The binder covered a patch of strands and short helices on an alcohol dehydrogenase GroES domain protein from Mycenaceae. This surface offered a strand edge for backbone pairing, flanked by leucines and aromatic rings, with charged side chains nearby.

Target sequence: MSIPTTAREYAYTEIGSFNNLIVREVPVPTPKANEVLVKTRAVSLQFRDLMVSNGTYPAQFPAHLVPCSDMAGEIVAVGPDVKGWKAGDRICANFMVDKIHNEFMSNEIANSALGGGIHGVLTEYRCFPAHCLVAIPSHLTYEEASTLPCAALTAYNALVPRFVHVWKLN

Starting 76-residue minibinder: GEPRYRLQNVLVIVFDDDDRKPRARTLTVLLPEEDEDPAFRNMVLVIRLEDDRYAVLRANRPLVATASEARALASQ

Folding the sequences together gives this model.
């Protein structure tokens, strides 16, 4: 599979209005030694994304913020120090904010969150540290996997299968 | 306590290899129920998809819409 040199991504020119969310072309990133390069297949939208859009999320945002935190994708390249992952693997990236309290002293936590103080996942290609990845169970689509909390997949995937049961009622 | 679960409509942006244009899907998913502040119910996120199509998210009411429909929803 050839990896393109550029990728399309969503970015806010200024936080506070969805009117400032644009699509732009950026270089495809190169994974560091401990990172993987992931081709994004699905991104689910969450309440935090509404807070960012409306300027009420308590983070100091980087310029041209890429929003969203919940994704599923395919590994397309691995850095030289990566163990246990390979191109073709289906993964979700772990959203670390769920492991840190969201209290009023949480500005530092919000500043470390994907799609908050750190560029998020609404982009065609993104690098992630290998330790942040969780394998997608084979019976789930990328779309279904993007809707699940990654912490549940990590801690209880084999022990709490109802977290990975996704229903389509339509 | 025991976690509560409910069916929720989740808006998902899908990236397709073939045309490099994002699309939107709504999935009904059984997820843990979370408390939310009623003050956030007026928040809106609009994401441009392909050709005159937009994904619009308002608190638990996702949909795909045309530009004019998305503008109307965002103005509420």
């Amino acid at each position: 599979m050839s990896i393109p040199t550029t990728a399309r991504e969503y970015a806010y020119t200024e936080i506070g209005s969805f009117n400032n969310l644009i699509v732009r072309e950026v270089p495809v990133p190169t994974p560091k030694a401990n990172e993987v390069l992931v081709k994004t297949r699905a991104v689910s939208l969450q309440f935090r994304d509404l807070m960012v859009s409306n300027g009420t999320y308590p983070a100091q945002f980087p310029a041209h913020l890429v929003p969203c935190s919940d994704m599923a994708g395919e590994i397309v390249a691995v850095g030289p120090d990566v163990k246990g992952w390979k191109a073709g693997d289906r993964i979700c990236a772990n959203f670390m904010v769920d492991k840190i309290h969201n209290e009023f002293m949480s500005n530092e936590i919000a500043n470390s969150a994907l799609g908050g103080g750190i560029h998020g996942v609404l982009t065609e290609y993104r690098c992630f540290p290998a330790h942040c990845l969780v394998a997608i169970p084979s019976h789930l689509t990328y779309e279904e996997a993007s809707t699940l909390p990654c912490a549940a997949l990590t801690a209880y995937n084999a022990l709490v299968p109802r977290f990975v049961h996704v229903w389509k009622l339509n | 306590g025991e976690p509560r679960y409910r069916l929720q409509n989740v808006l998902v942006i899908v990236f397709d290899d073939d045309d490099r244009k994002p699309r939107a899907r709504t999935l009904t998913v059984l997820l843990p129920e979370e408390d939310e502040d009623p003050a956030f119910r007026n928040m809106v996120l609009v994401i441009r998809l392909e050709d005159d199509r937009y994904a619009v998210l308002r608190a638990n009411r996702p949909l795909v819409a045309t530009a004019s429909e998305a503008r109307a929803l965002a103005s509420q």

All structures and changes in binding described here were computed, and none was measured. Each step added mutations to the template, meaning the best design so far. Residues belong to the binder unless assigned to the target.

## Step 1: L31Q/E34Y

L31Q/E34Y was predicted to improve binding and gave the new template. In strand 2, Leu31 had grazed target Thr147, Leu148 and Pro149, whereas Gln31 lay lightly against target Gln46 and Thr147, polar neighbours that may suit an amide. Position 34 made no lasting contact before or after, so the contacts left the gain largely unexplained.

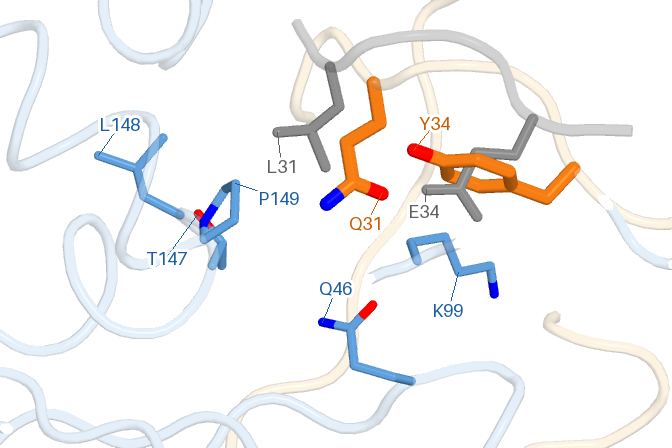
L31Q/E34Y is shown with target Gln46, Thr147 and Pro149, with old side chains gray, new ones orange and target residues blue. Each close-up shows one of several predicted models, with close polar atoms joined by dashes; a bond that most other predictions lack is treated as absent in the text.

## Step 2: I13Y/R20K/R48A

With I13Y/R20K/R48A, the design was expected to be a much weaker binder. In strand 1, Ile13 had rested against target Leu45 and Leu122. Tyr13 left the former and hydrogen-bonded to target Tyr10, perhaps because its ring was too large for the original space. Lys20 lost the arginine's salt bridges to target Glu25 and Glu124, while Ala48 kept a backbone hydrogen bond to target Tyr10.

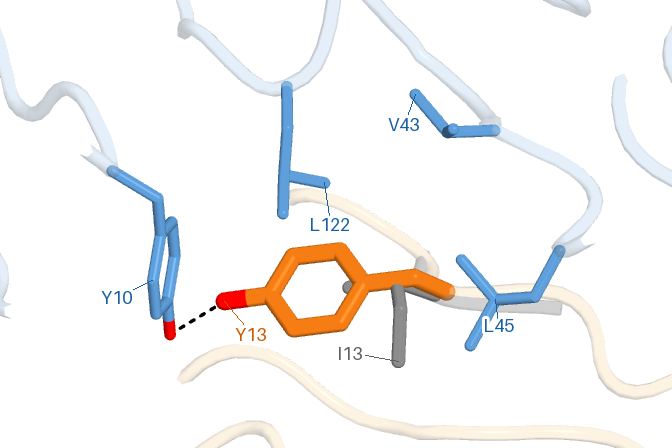
I13Y is shown with target Tyr10, Val43, Leu45 and Leu122.

## Step 3: R20W/Y34F/R48L

R20W/Y34F/R48L left predicted binding about the same, and the template stayed. Trp20, in strand 2, exchanged two salt bridges for packing against target Arg8, Tyr10, Val23 and Glu124, possibly an even trade, although the binder also shifted. Phe34 only brushed target Trp167, and Leu48 retained the backbone bond.

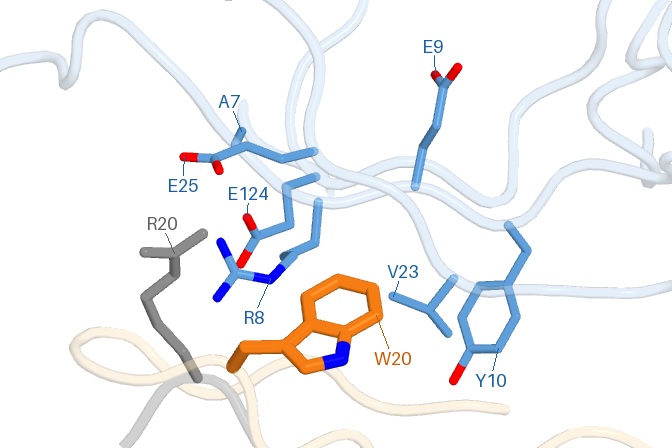
R20W is shown with target Arg8, Tyr10, Val23, Glu25 and Glu124.

## Step 4: F40Q/I47V

Little change in binding was predicted for F40Q/I47V, which was not kept. Gln40, in helix 1, leaned on target Phe47 as the phenylalanine had. In strand 3, the shorter Val47 held on to target Tyr10 and Leu122 but no longer reached target Leu45. Both sites apparently tolerated some trimming.

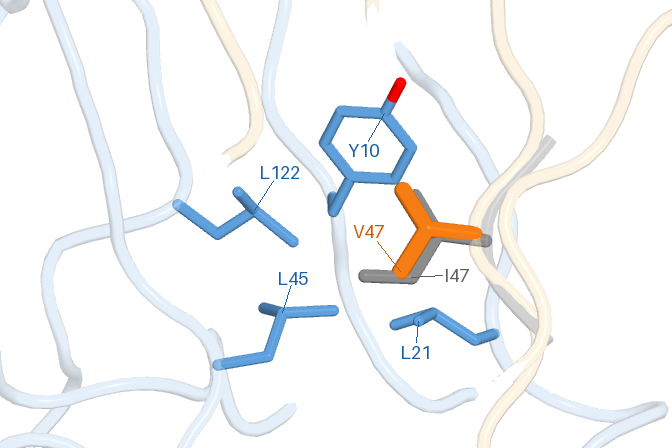
I47V is shown with target Tyr10, Leu21, Leu45 and Leu122.

## Step 5: R48S/L73M

The R48S/L73M variant was expected to bind about as well as the template, which remained in place. Ser48, in strand 3, preserved the hydrogen bond to target Tyr10, as a bond made by the backbone needs no particular side chain. Position 73, in helix 2, had no stable target contact as either residue.

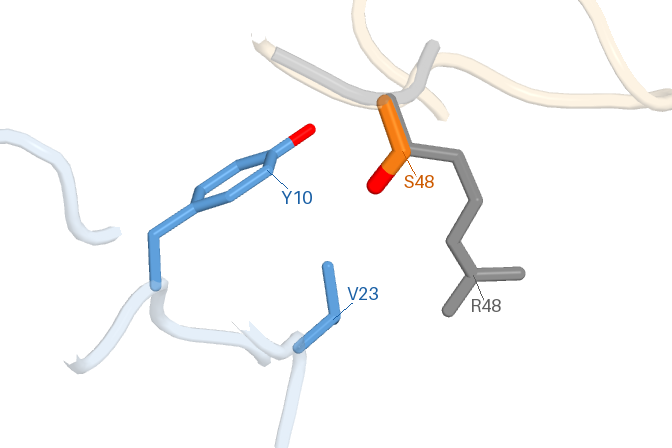
R48S is shown with target Tyr10 and Val23.

## Step 6: L30P/V44L/E50D

L30P/V44L/E50D was expected to make a stronger binder, and all three mutations were carried forward. Like the valine before it, Leu44 in strand 3 met target Phe18 and bonded through its backbone to target Ser53. Its longer side chain may have covered the ring better, though its effect was not isolated. Position 30 remained without a steady partner, Asp50 lost the glutamate's salt bridge to target Arg8, and Asn60 gained contact with target Phe47.

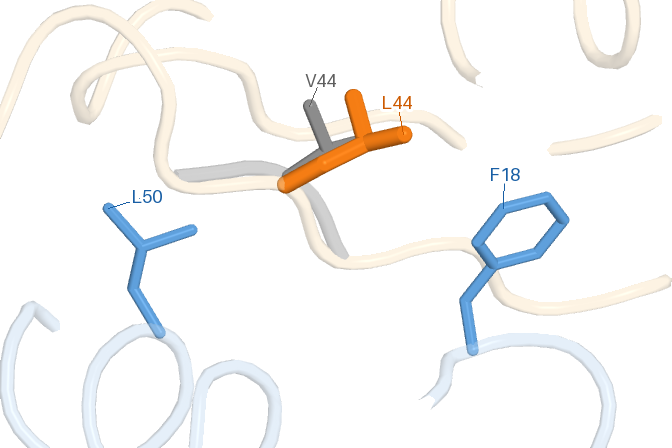
V44L is shown with target Phe18 and Leu50.

## Step 7: E2P/L45A/N60S

E2P/L45A/N60S was predicted to impair binding. The binder's Leu45, in strand 3, had lain against target Asp49 and Ser53, while alanine touched only target Leu50, probably leaving space unfilled. Ser60 also gave up the asparagine's contact with target Phe47. Position 2 engaged the target in neither form.

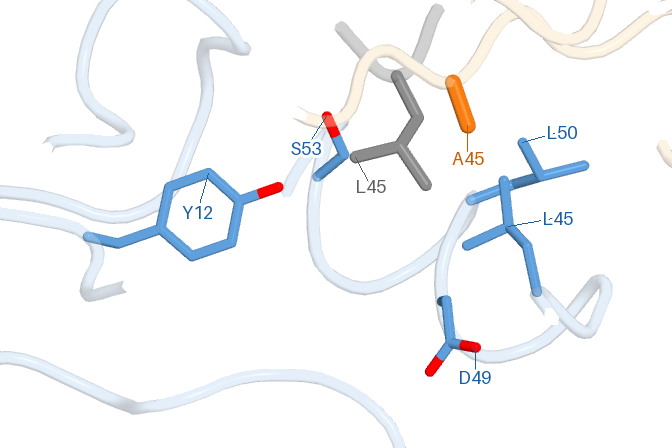
The binder's L45A is shown with target Leu45, Asp49, Leu50 and Ser53.

## Step 8: R25E/L27V

Predicted binding hardly moved with R25E/L27V, and the pair was set aside. In strand 2, Val27 maintained the leucine's packing against target Glu143 and Glu144. Arg25 had lacked a steady partner, whereas Glu25 touched target Glu143, where repulsion between like charges may have offset the added contact.

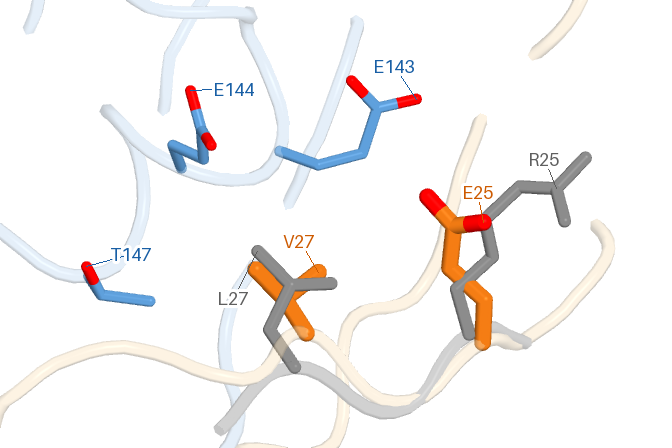
R25E/L27V is shown with target Glu143, Glu144 and Thr147.

## Step 9: V29A/F40Q/R48P

V29A/F40Q/R48P was predicted to be roughly neutral and was not adopted. Ala29 still reached target Thr147, and Gln40 still met target Phe47. Pro48 added packing against target Tyr10 and kept the backbone bond. Since proline has no amide hydrogen, that bond presumably used its carbonyl oxygen.

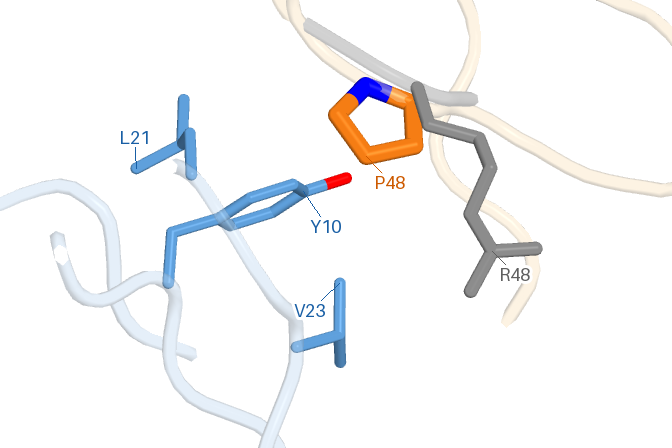
R48P is shown with target Tyr10, Leu21 and Val23.

## Step 10: V10Y/R48W

A weaker binder was expected from V10Y/R48W. The binder's new Tyr10, in strand 1, lay against target Thr147 as valine had, but Val29 lost its packing there and Gln31 lost a hydrogen bond to that threonine's backbone. The ring may have crowded out its neighbours. Trp48 kept the backbone bond and reached target Val23, and its share in the loss was unclear.

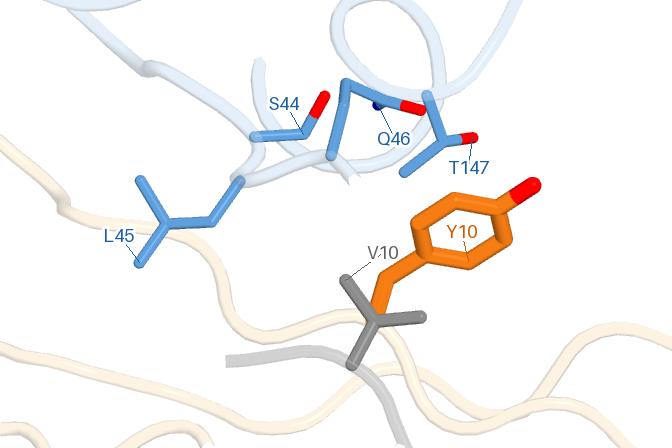
V10Y is shown with target Ser44, Leu45, Gln46 and Thr147.

## Step 11: I13W/I47Y

I13W/I47Y was predicted to impair binding severely. Both isoleucines had nestled against target Leu45 and Leu122, so two large rings plausibly overfilled one shared space. The variant could not be placed reliably on the target, leaving its contacts unknown.

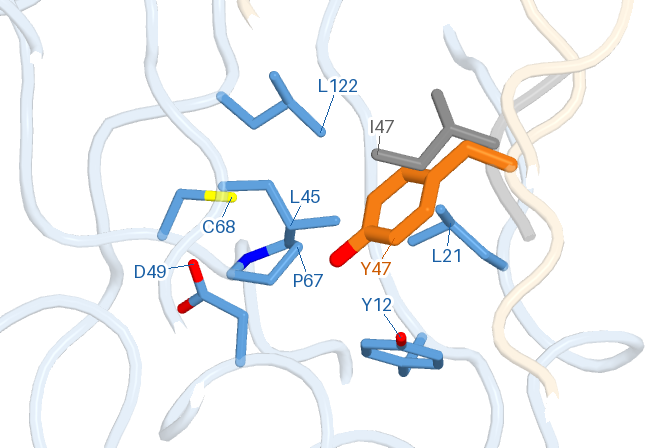
I47Y is shown with target Tyr12, Leu21, Leu45 and Leu122.

## Step 12: I13V/V29A/A59G

For I13V/V29A/A59G, binding was predicted to improve, and this design became the template. Val13 kept the isoleucine's backbone pairing with target Val43 and its contacts with target Leu45 and Leu122. Ala29 stayed on target Thr147, and loop position 59 still skimmed target Leu50. Elsewhere, Val12 gained target Ala42, Gln31 hydrogen-bonded to target Gln46, and the binder's Leu45 met the target's Leu45. The smaller side chains may together have let the binder settle closer.

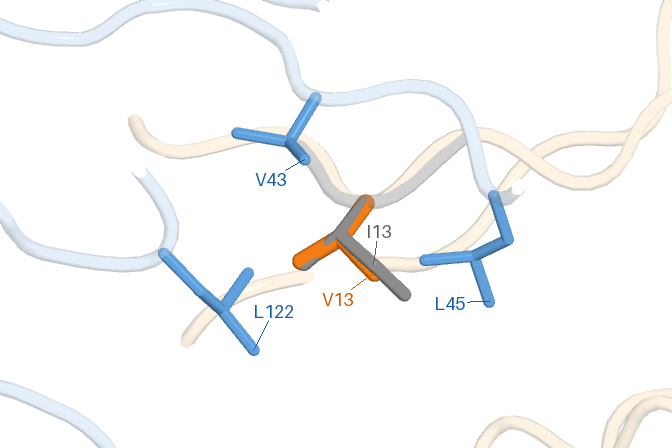
I13V is shown with target Val43, Leu45 and Leu122.

## Step 13: R20G/P22I

R20G/P22I was expected to yield a stronger binder, and both mutations joined the template. Arg20 had bridged to target Glu25 and Glu124 but also sat close to the positive target Arg8. Glycine removed both attraction and repulsion, keeping a backbone bond to that arginine, which now formed a salt bridge with the binder's Asp50. Further along strand 2, Pro22 had scarcely reached target Tyr10, whereas Ile22 packed against target Arg8 and Tyr10. Charge relief, added packing or both could explain the gain.

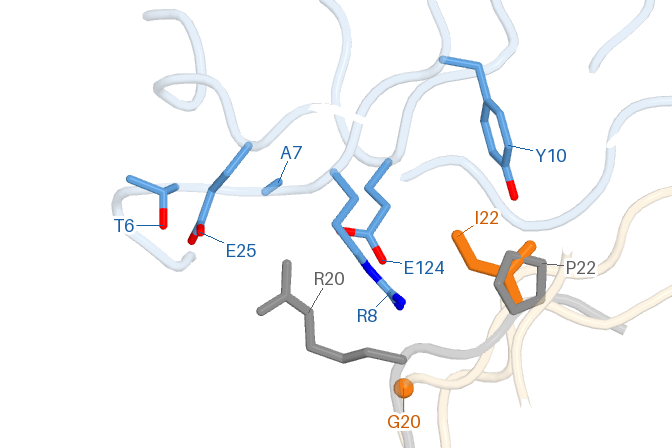
R20G/P22I is shown with target Arg8, Tyr10, Glu25 and Glu124.

## Step 14: F15M/L45Q/D50F

F15M/L45Q/D50F was predicted to impair binding greatly. In strand 1, Met15 kept the backbone pairing with target Arg41 but lost the phenylalanine's packing against it. Gln45 touched target Leu50 in place of target Leu45, Asp49 and Ser53, and Phe50 forfeited the salt bridge to target Arg8. Any of these could have mattered, though the result echoed the earlier removal of the binder's Leu45.

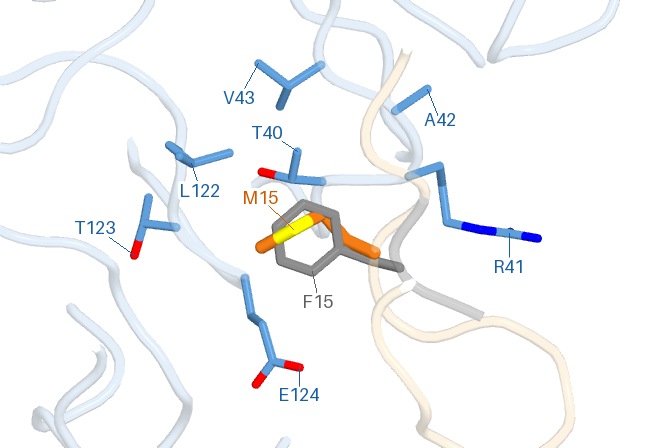
F15M is shown with target Thr40, Arg41, Leu122, Thr123 and Glu124.

## Step 15: L27R/F40Y

L27R/F40Y made no appreciable difference to predicted binding and was left out. Arg27 formed salt bridges with target Glu143 and Glu144 but lost the leucine's packing against target Glu144 and Thr147. Charges must shed water to pair, which may have limited the benefit. Tyr40 stayed on target Phe47 while losing target Leu50.

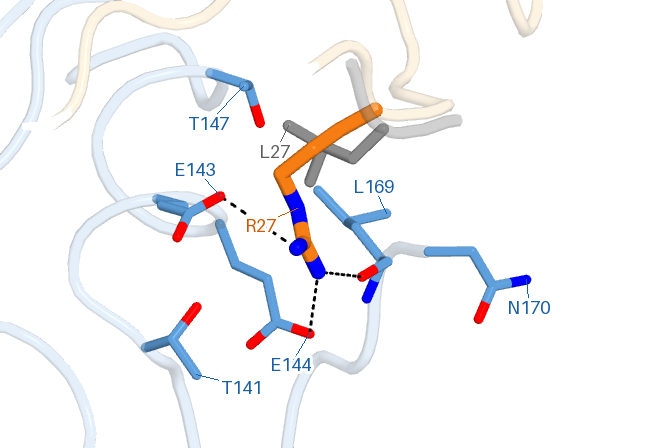
L27R is shown with target Glu143, Glu144 and Thr147.

## What the target wants from a binder

The best design came from step 13, carried I13V/R20G/P22I/V29A/L30P/L31Q/E34Y/V44L/E50D/A59G, and was expected to be a far stronger binder than the starting design, with a confidently modelled interface.

Final sequence: GEPRYRLQNVLVVVFDDDDGKIRARTLTAPQPEYDEDPAFRNMLLVIRLDDDRYAVLRGNRPLVATASEARALASQ

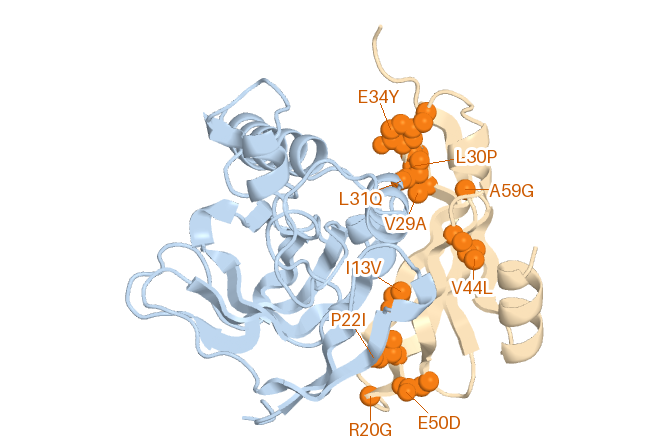
The final complex is shown with the target pale blue, the binder pale orange and the mutated side chains as orange spheres.

The predictions favored an interface built on strand pairing, with binder Leu11, Val13 and Phe15 bonded to the backbone of target Leu45, Val43 and Arg41. Beside this seam, they preferred compact aliphatic side chains at positions 13 and 47, facing target Leu122, and the better designs all retained the binder's Phe15 and Leu45. Gains came with Leu44 against target Phe18, Ile22 against target Arg8 and Tyr10, glycine at 20, and Gln31 near target Gln46 and Thr147, although each arrived with other mutations.

Position 48 bonded through its backbone and accepted varied side chains, while 27 and 40 also tolerated polar ones. Extra salt bridges from position 27 brought no evident advantage. The changes to avoid, judging from the combinations predicted to impair binding, were bulky aromatics at 10, 13 and 47, and a small or polar residue at 45.